The target is a DUF4440 domain-containing protein from candidate-phyla bacteria.

Target sequence: MKDEKWGEVLDRILTNFKVLSREQTKEGVSDIETLIFEAPIGKIKMVRTVKPVVLDKKIIGAHRRGKSAAQYEYIYSPDEKSSTLAVYREVGGEWEAVDADNLIK

Starting nanobody, numbered sequentially along the chain: EVQLQESGGGLVQAGGSLRLSCAASGSEFKTEDLGWYRQAPGKQREVVAVITPKGRTNYVDSVKGRFTISRDNAKNTVYLQMNSLKPEDTAVYYCNVFYLFYIPDKEWGKGTLVTVSS

Backbone model:
Amino acid sequence: MKDEKWGEVLDRILTNFKVLSREQTKEGVSDIETLIFEAPIGKIKMVRTVKPVVLDKKIIGAHRRGKSAAQYEYIYSPDEKSSTLAVYREVGGEWEAVDADNLIK
Amino acid sequence: EVQLQESGGGLVQAGGSLRLSCAASGSEFKTEDLGWYRQAPGKQREVVAVITPKGRTNYVDSVKGRFTISRDNAKNTVYLQMNSLKPEDTAVYYCNVFYLFYIPDKEWGKGTLVTVSS
Repeated sequence: MKDEKWGEVLDRILTNFKVLSREQTKEGVSDIETLIFEAPIGKIKMVRTVKPVVLDKKIIGAHRRGKSAAQYEYIYSPDEKSSTLAVYREVGGEWEAVDADNLIK
Repeated sequence: EVQLQESGGGLVQAGGSLRLSCAASGSEFKTEDLGWYRQAPGKQREVVAVITPKGRTNYVDSVKGRFTISRDNAKNTVYLQMNSLKPEDTAVYYCNVFYLFYIPDKEWGKGTLVTVSS
């Protein structure tokens, strides 16, 4: 989901629903935004992940000894990014994935 | 384009039961989340139950344990079994595709009236 569309979705959530939590974290090179809010049909969790595009991949471990599974170092774009959106609803105390396309049409 | 026709409403005494049906057309009906909605006089339309293509269901608190949503994908039909009806359940009931952030402006049927007398 692109930044502009995400901004629209976020505005609708903040305007129309009770937000229970909103967190931003970093895991490695990825920026992760997690939003939990109350909808009439139950709690919804949305997880947006933005990471740099991979430009190159280098072998590290195989270069030295070549024995086990290869280790890699990734070269990332300074400008180009990719994003994903995962959406869940709470059912019986568990998070179940839902198709994000059905949510934002 | 989806066409929707609700049926099965009527007048019932409190504690009674009704089963609503929603016949839909369109090949993509089987792949969508479907919902039953209701609109009481002077109020906004609200969702009461949702069912996924795989049959998982969700209900608003006011109807949990009393209402059961189901779907028959072969017949393109969605049902709402309403038990232990209360006067507060009086409304026009509608079915439609369910989207979390979007209530369709179009493609609503005429609905089916449920009146629960005390």

All structures and binding effects here are computed estimates, untested by experiment.

Would the nanobody mutations R56Q in CDR2 and F98L and L100I in CDR3 likely compromise its hold on the target?

Prediction: Yes, the hold likely weakens. Neither version settles into a reliable pose, so contacts cannot explain the difference. The starting sequence remains the parent, the best design so far.

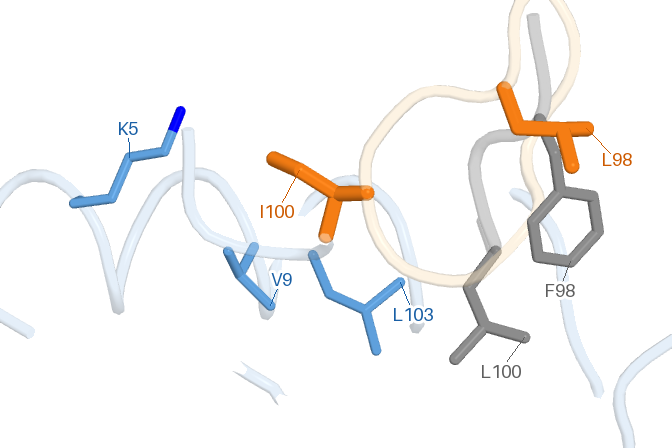
L100I and F98L near target K5, V9 and L103, with the old binder overlaid on the new pose, old side chains gray, new ones orange and target residues blue. Throughout, dashed lines are the polar contacts of just the one model drawn; some don't hold up in repeat predictions, and the text doesn't count them.

With T52S and N58T in CDR2 and I103D in CDR3, does the binder become less sticky?

Prediction: No, it becomes stickier, and a defined pose emerges. S52 hydrogen-bonds to target E96, while T58 hydrogen-bonds to target R89 and rests against V91, so two small hydroxyl side chains find partners on the target's strands. Binder D103 only grazes target K105. The mutations share the credit, and all three carry forward.

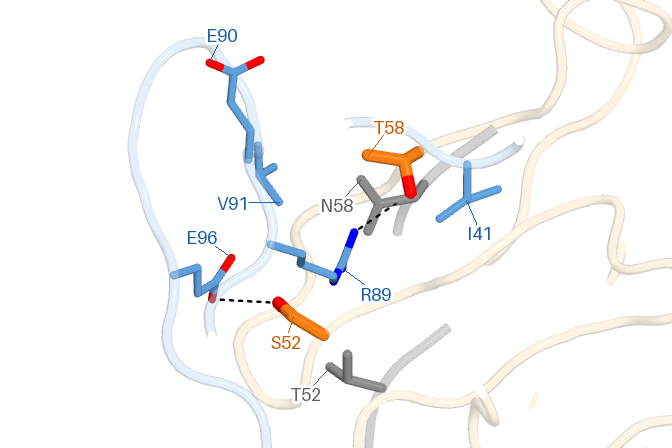
N58T and T52S with target R89, V91 and E96.

Are T58R in CDR2 and Y99W in CDR3 likely to harm binding?

Prediction: Yes, likely harmful. R58 reaches the backbone of target I41 and E90, but gives up threonine's hydrogen bond to target R89 and lies against that like-charged residue. W99 moves from target N102 to K105, and binder S52 loses its bond to target E96. Either larger side chain could be responsible. The parent stays.

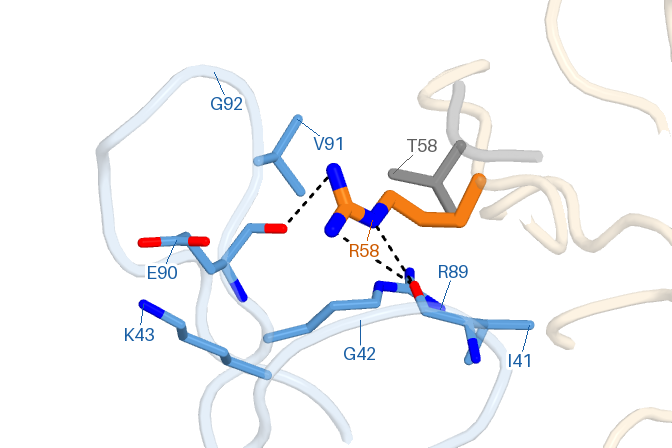
T58R with target I41, R89 and E90.

Would the binder bind better or worse after L100G in CDR3?

Prediction: Far worse, with no dependable pose. L100 nestles against target F17, F37 and L103, and its backbone hydrogen-bonds to that of L103. Glycine removes the hydrophobic side chain and adds flexibility, probably costing the loop an anchor. Leucine stays.

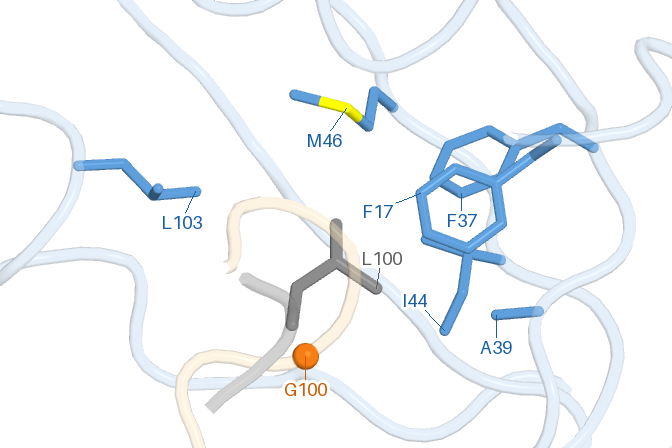
L100G with target F17, F37 and L103.

How would you rate F98L with K106N, both in CDR3: helps, hurts or neutral?

Prediction: Helps. F98 contacts target I41 and L103, whereas the smaller L98 keeps L103. N106 brushes target K105, where the lysine had no steady partner. Binder V97 gains target N102, and binder T58 loses target V91. A better-seated loop or less positive charge near target K105 might explain the gain. Both mutations join the parent.

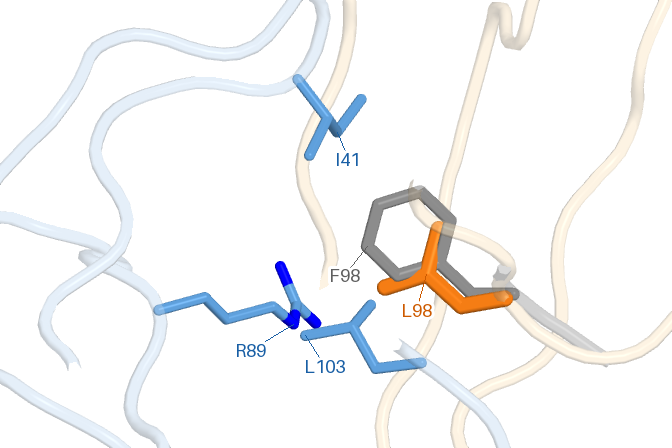
F98L with target I41, R89 and L103.

Would E32R in CDR1 and T58N in CDR2 likely compromise the hold?

Prediction: Yes, severely. R32 turns a like-charge encounter with target D99 into a salt bridge, but loses the hydrogen bond E32 makes to target N102. N58, like T58, touches target I41 and hydrogen-bonds to R89. These contacts hardly explain so large a drop, and the parent is retained.

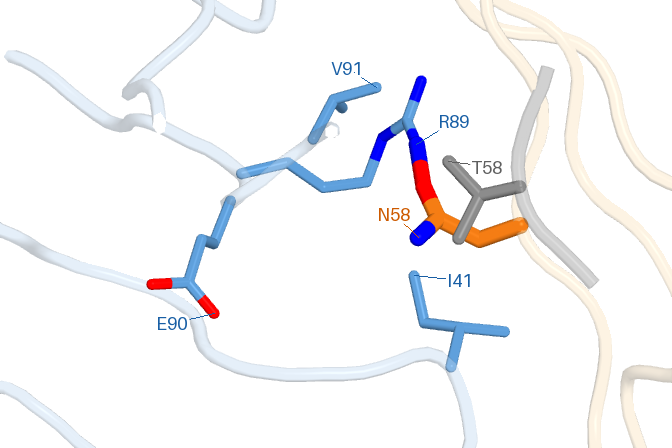
T58N with target I41 and R89.

If E32R and T58N are combined with Y99G in CDR3, is the binder less sticky than the parent?

Prediction: Yes, much less, and the pose becomes uncertain. Glycine removes the ring that lies against target N102 and K105. The other two mutations already fare badly without it, so its own cost is unclear. None is kept.

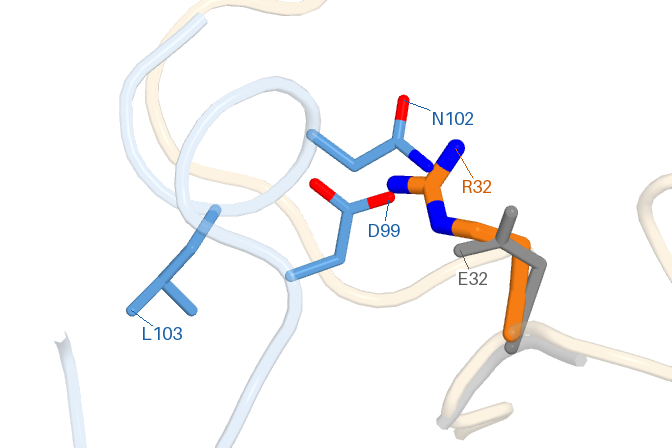
E32R overlaid on the parent's pose, with target D99, N102 and L103.

Are V97Y and F101Q in CDR3 likely to be harmful?

Prediction: Yes, very harmful, leaving no settled pose. In the parent, V97 touches target N102, and F101 lies across target R12, I13, F17 and I104. Polar glutamine may suit that largely hydrophobic surface poorly, or tyrosine may crowd valine's place. Both are dropped.

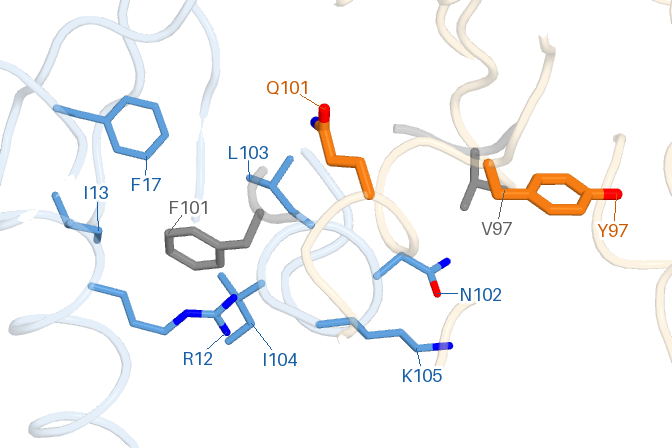
F101Q and V97Y overlaid on the parent's pose, with target I13, F17, N102 and I104.

Would binding be better or worse after L100Q in CDR3?

Prediction: Far worse, again without a reliable pose. Glutamine is close to leucine in size, but would bring a polar amide to target F17, F37 and L103. Together with the glycine result, this suggests the site needs nonpolar bulk. The parent stands.

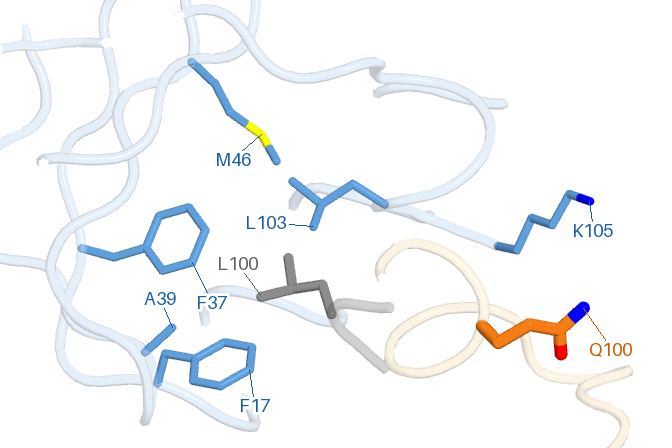
L100Q overlaid on the parent's pose, with target F17, F37 and L103.

Does Y99R in CDR3 help, hurt or make no difference?

Prediction: It helps greatly. Tyrosine contacts target N102 and K105, while arginine keeps only K105, despite their matching charges. The benefit seems to arise elsewhere: binder D103 and E107 form salt bridges with target R12 and K105, respectively, and framework V47 meets target P40, although binder F101 leaves target F17. Arginine may let the loop settle differently. This becomes the parent.

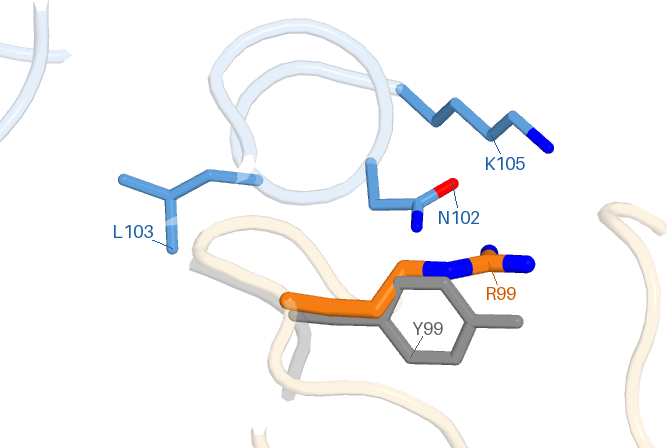
Y99R with target N102, L103 and K105.

Would I51E in CDR2 and F101D in CDR3 likely compromise the hold?

Prediction: Yes, badly, and no clear pose remains. I51 only skims target R89, while F101 rests on target R12 and I104. Nearby arginines might seem to invite acids, but aspartate sacrifices the ring's packing, and glutamate may disturb the nanobody's own core. Neither is adopted.

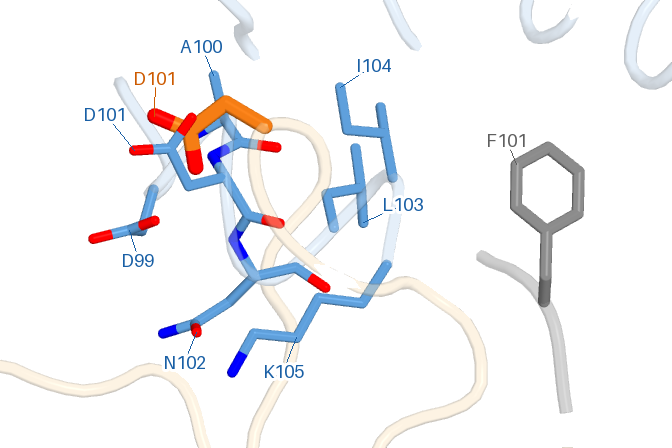
F101D overlaid on the parent's pose, with target L103, I104 and K105.

With L98D in CDR3, does the binder become less sticky?

Prediction: Yes, far less. Leucine now sits against target I41 and L103, and aspartate trades that packing for a salt bridge with target R89. The pose shifts, bringing new framework contacts, but binder D33 loses its own bridge to target R89 and binder E32 its bond to target N102. The new charge pair apparently displaces an existing one at the cost of hydrophobic contact. L98 stays.

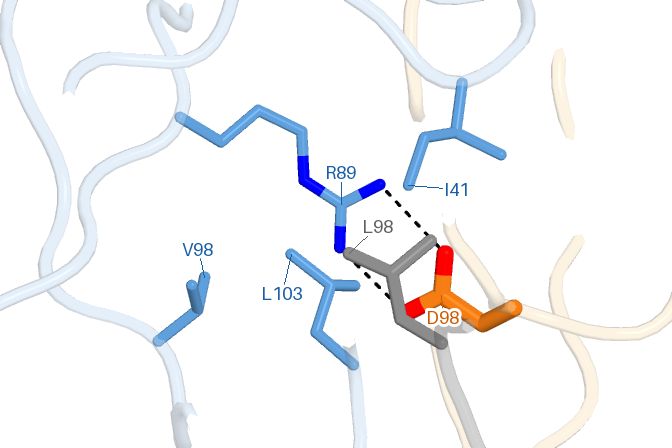
L98D with target I41, R89 and L103.

Are D33Y in CDR1 and F101T in CDR3 likely to harm binding?

Prediction: Yes, greatly. Y33 gives up the salt bridge to target R89 and lies on target I41 and L103. T101 keeps target R12 and I104, adding V9 and a hydrogen bond to the I104 backbone. However, the pose moves, binder E32 loses target N102, and binder R56 approaches the like-charged target R89. The new contacts apparently fail to compensate, so the parent stays.

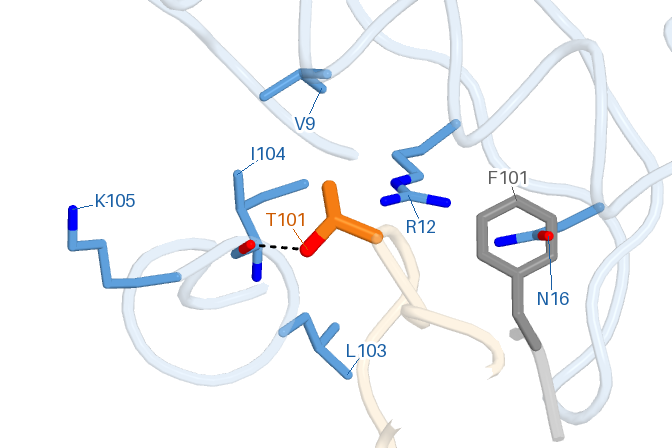
F101T with target V9, R12 and I104, the old binder overlaid on the new pose.

Would the binder do better or worse with D33R in CDR1 and F101P in CDR3?

Prediction: Far worse, with no trustworthy pose. Arginine would put a positive charge where D33 pairs with target R89. Proline removes the ring from target R12 and I104 and constrains the backbone beside binder L100. Either could be enough, and both are discarded.

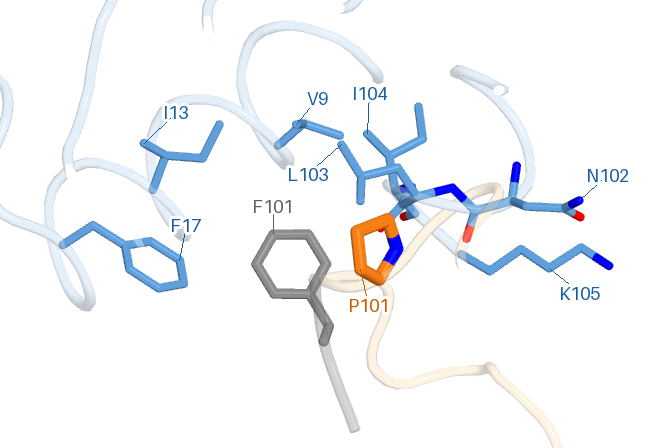
F101P overlaid on the parent's pose, with target L103, I104 and K105.

How would you rate R99E in CDR3: helps, hurts or neutral?

Prediction: Hurts. E99 keeps arginine's contact with target K105 and replaces the like-charge pairing with a salt bridge. Yet binder E107 loses its bridge to that lysine, perhaps through competition. Binder V47 and L100 also lose target P40 and I13, respectively, though binder F101 regains target F17. R99 is retained.

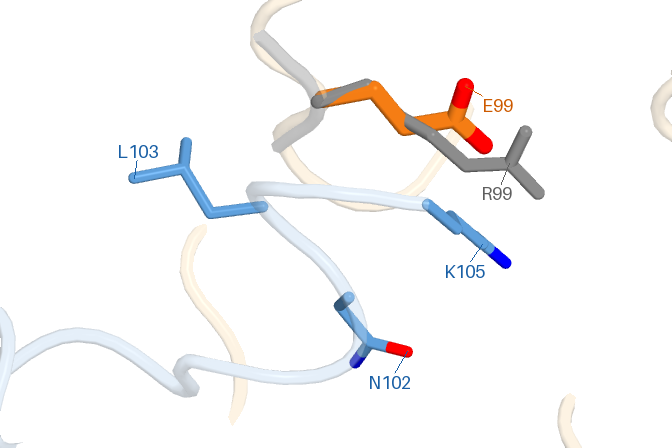
R99E with target N102, L103 and K105.

Would L100R and F101S in CDR3 likely compromise the hold?

Prediction: Yes, drastically, leaving the pose unresolved. Arginine brings charge to the spot where L100 meets target I13, F17, F37 and L103, and serine strips the neighboring ring from target R12 and I104. The loop probably loses its hydrophobic grip. The parent is unchanged.

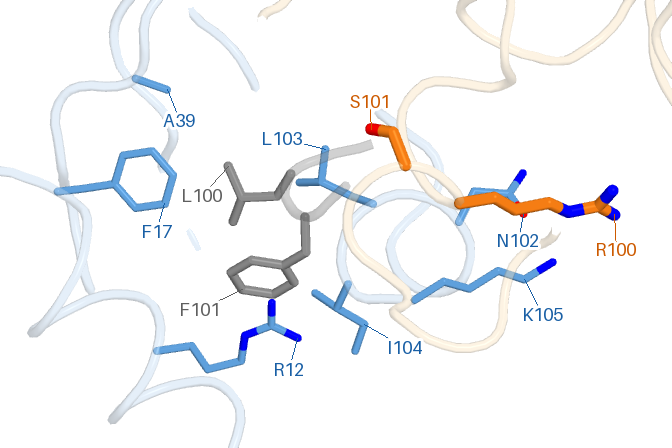
L100R and F101S overlaid on the parent's pose, with target R12, F17, L103 and I104.

With T58V in CDR2 and V97P and F101S in CDR3, is the binder less sticky?

Prediction: Yes, much less, with no convincing pose. Valine has threonine's shape but cannot make its hydrogen bond to target R89. Proline may distort CDR3 where V97 touches target N102, and serine again removes the ring. Their effects cannot be separated, and none is kept.

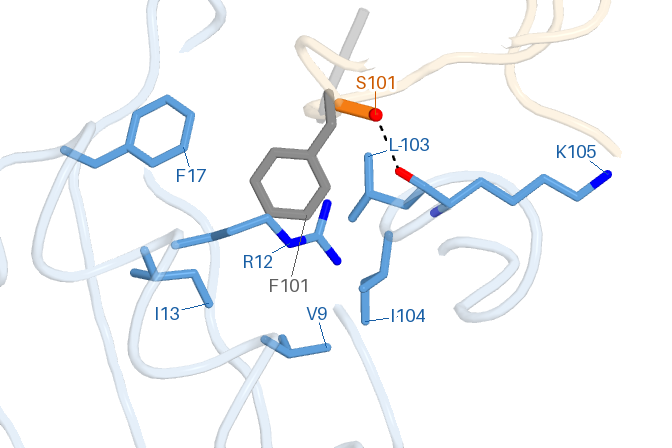
F101S with target R12, I13, F17 and I104.

Are V50F and T58V in CDR2, together with R99F in CDR3, likely to be harmful?

Prediction: Yes, strongly, and no firm pose is found. Binder V50 and T58 both touch target I41, where phenylalanine may be too bulky. V58 lacks the hydroxyl for target R89, and F99 replaces the arginine beside target K105, possibly undoing the loop arrangement that came with it. The parent stays.

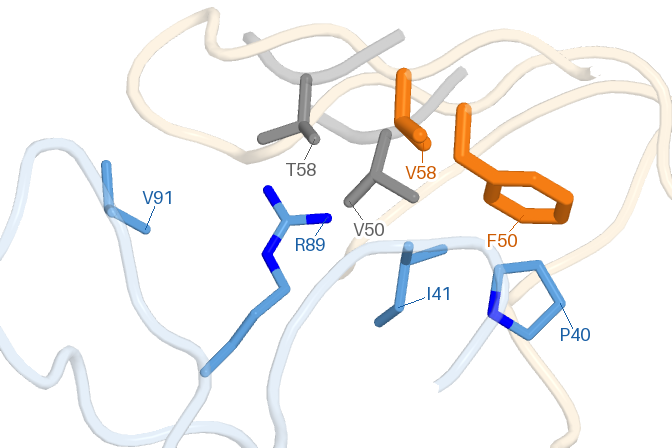
T58V and V50F with target P40, I41 and R89.

The best design overall comes from the Y99R step. It carries T52S, N58T, F98L, Y99R, I103D and K106N, and is predicted to bind far better than the start, with a confidently modelled interface.

Final sequence: EVQLQESGGGLVQAGGSLRLSCAASGSEFKTEDLGWYRQAPGKQREVVAVISPKGRTTYVDSVKGRFTISRDNAKNTVYLQMNSLKPEDTAVYYCNVLRLFYDPDNEWGKGTLVTVSS

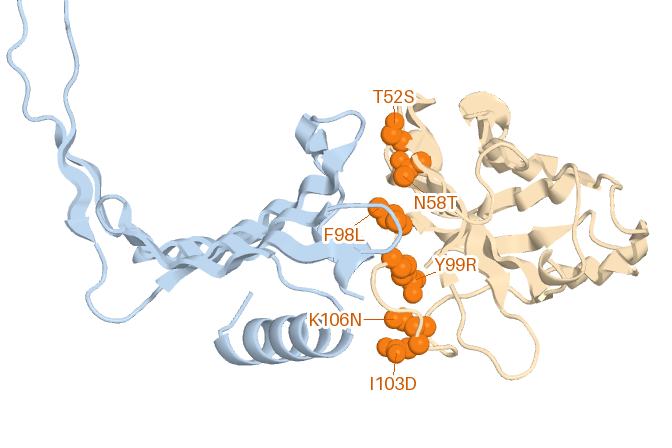
The final complex, with the target pale blue, the binder pale orange and side chains that differ from the start as orange spheres.

So what does this target want? The predictions favor a hydrophobic center in CDR3: L100 against target I13, F17, F37 and L103, with a backbone bond to L103, and L98 against target I41 and L103. They also favor F101 on target R12 and I104, although it is never mutated alone. Compact binder residues V47, V50, T58 and V60 cover the target's P40–I41 loop.

Around that center, the favored design pairs binder acids D33, D103 and E107 with target R89, R12 and K105, respectively, and binder R56 with target E96. Binder E32 and T58 hydrogen-bond to target N102 and R89. At binder position 99, arginine is preferred to tyrosine or glutamate.

The predictions argue against glycine or polar residues at binder position 100, an acid at 98, and combinations that remove F101 or D33. They also discourage chasing a salt bridge for its own sake: those made by binder R32, D98 and E99 all appear in designs expected to bind less well than their parents.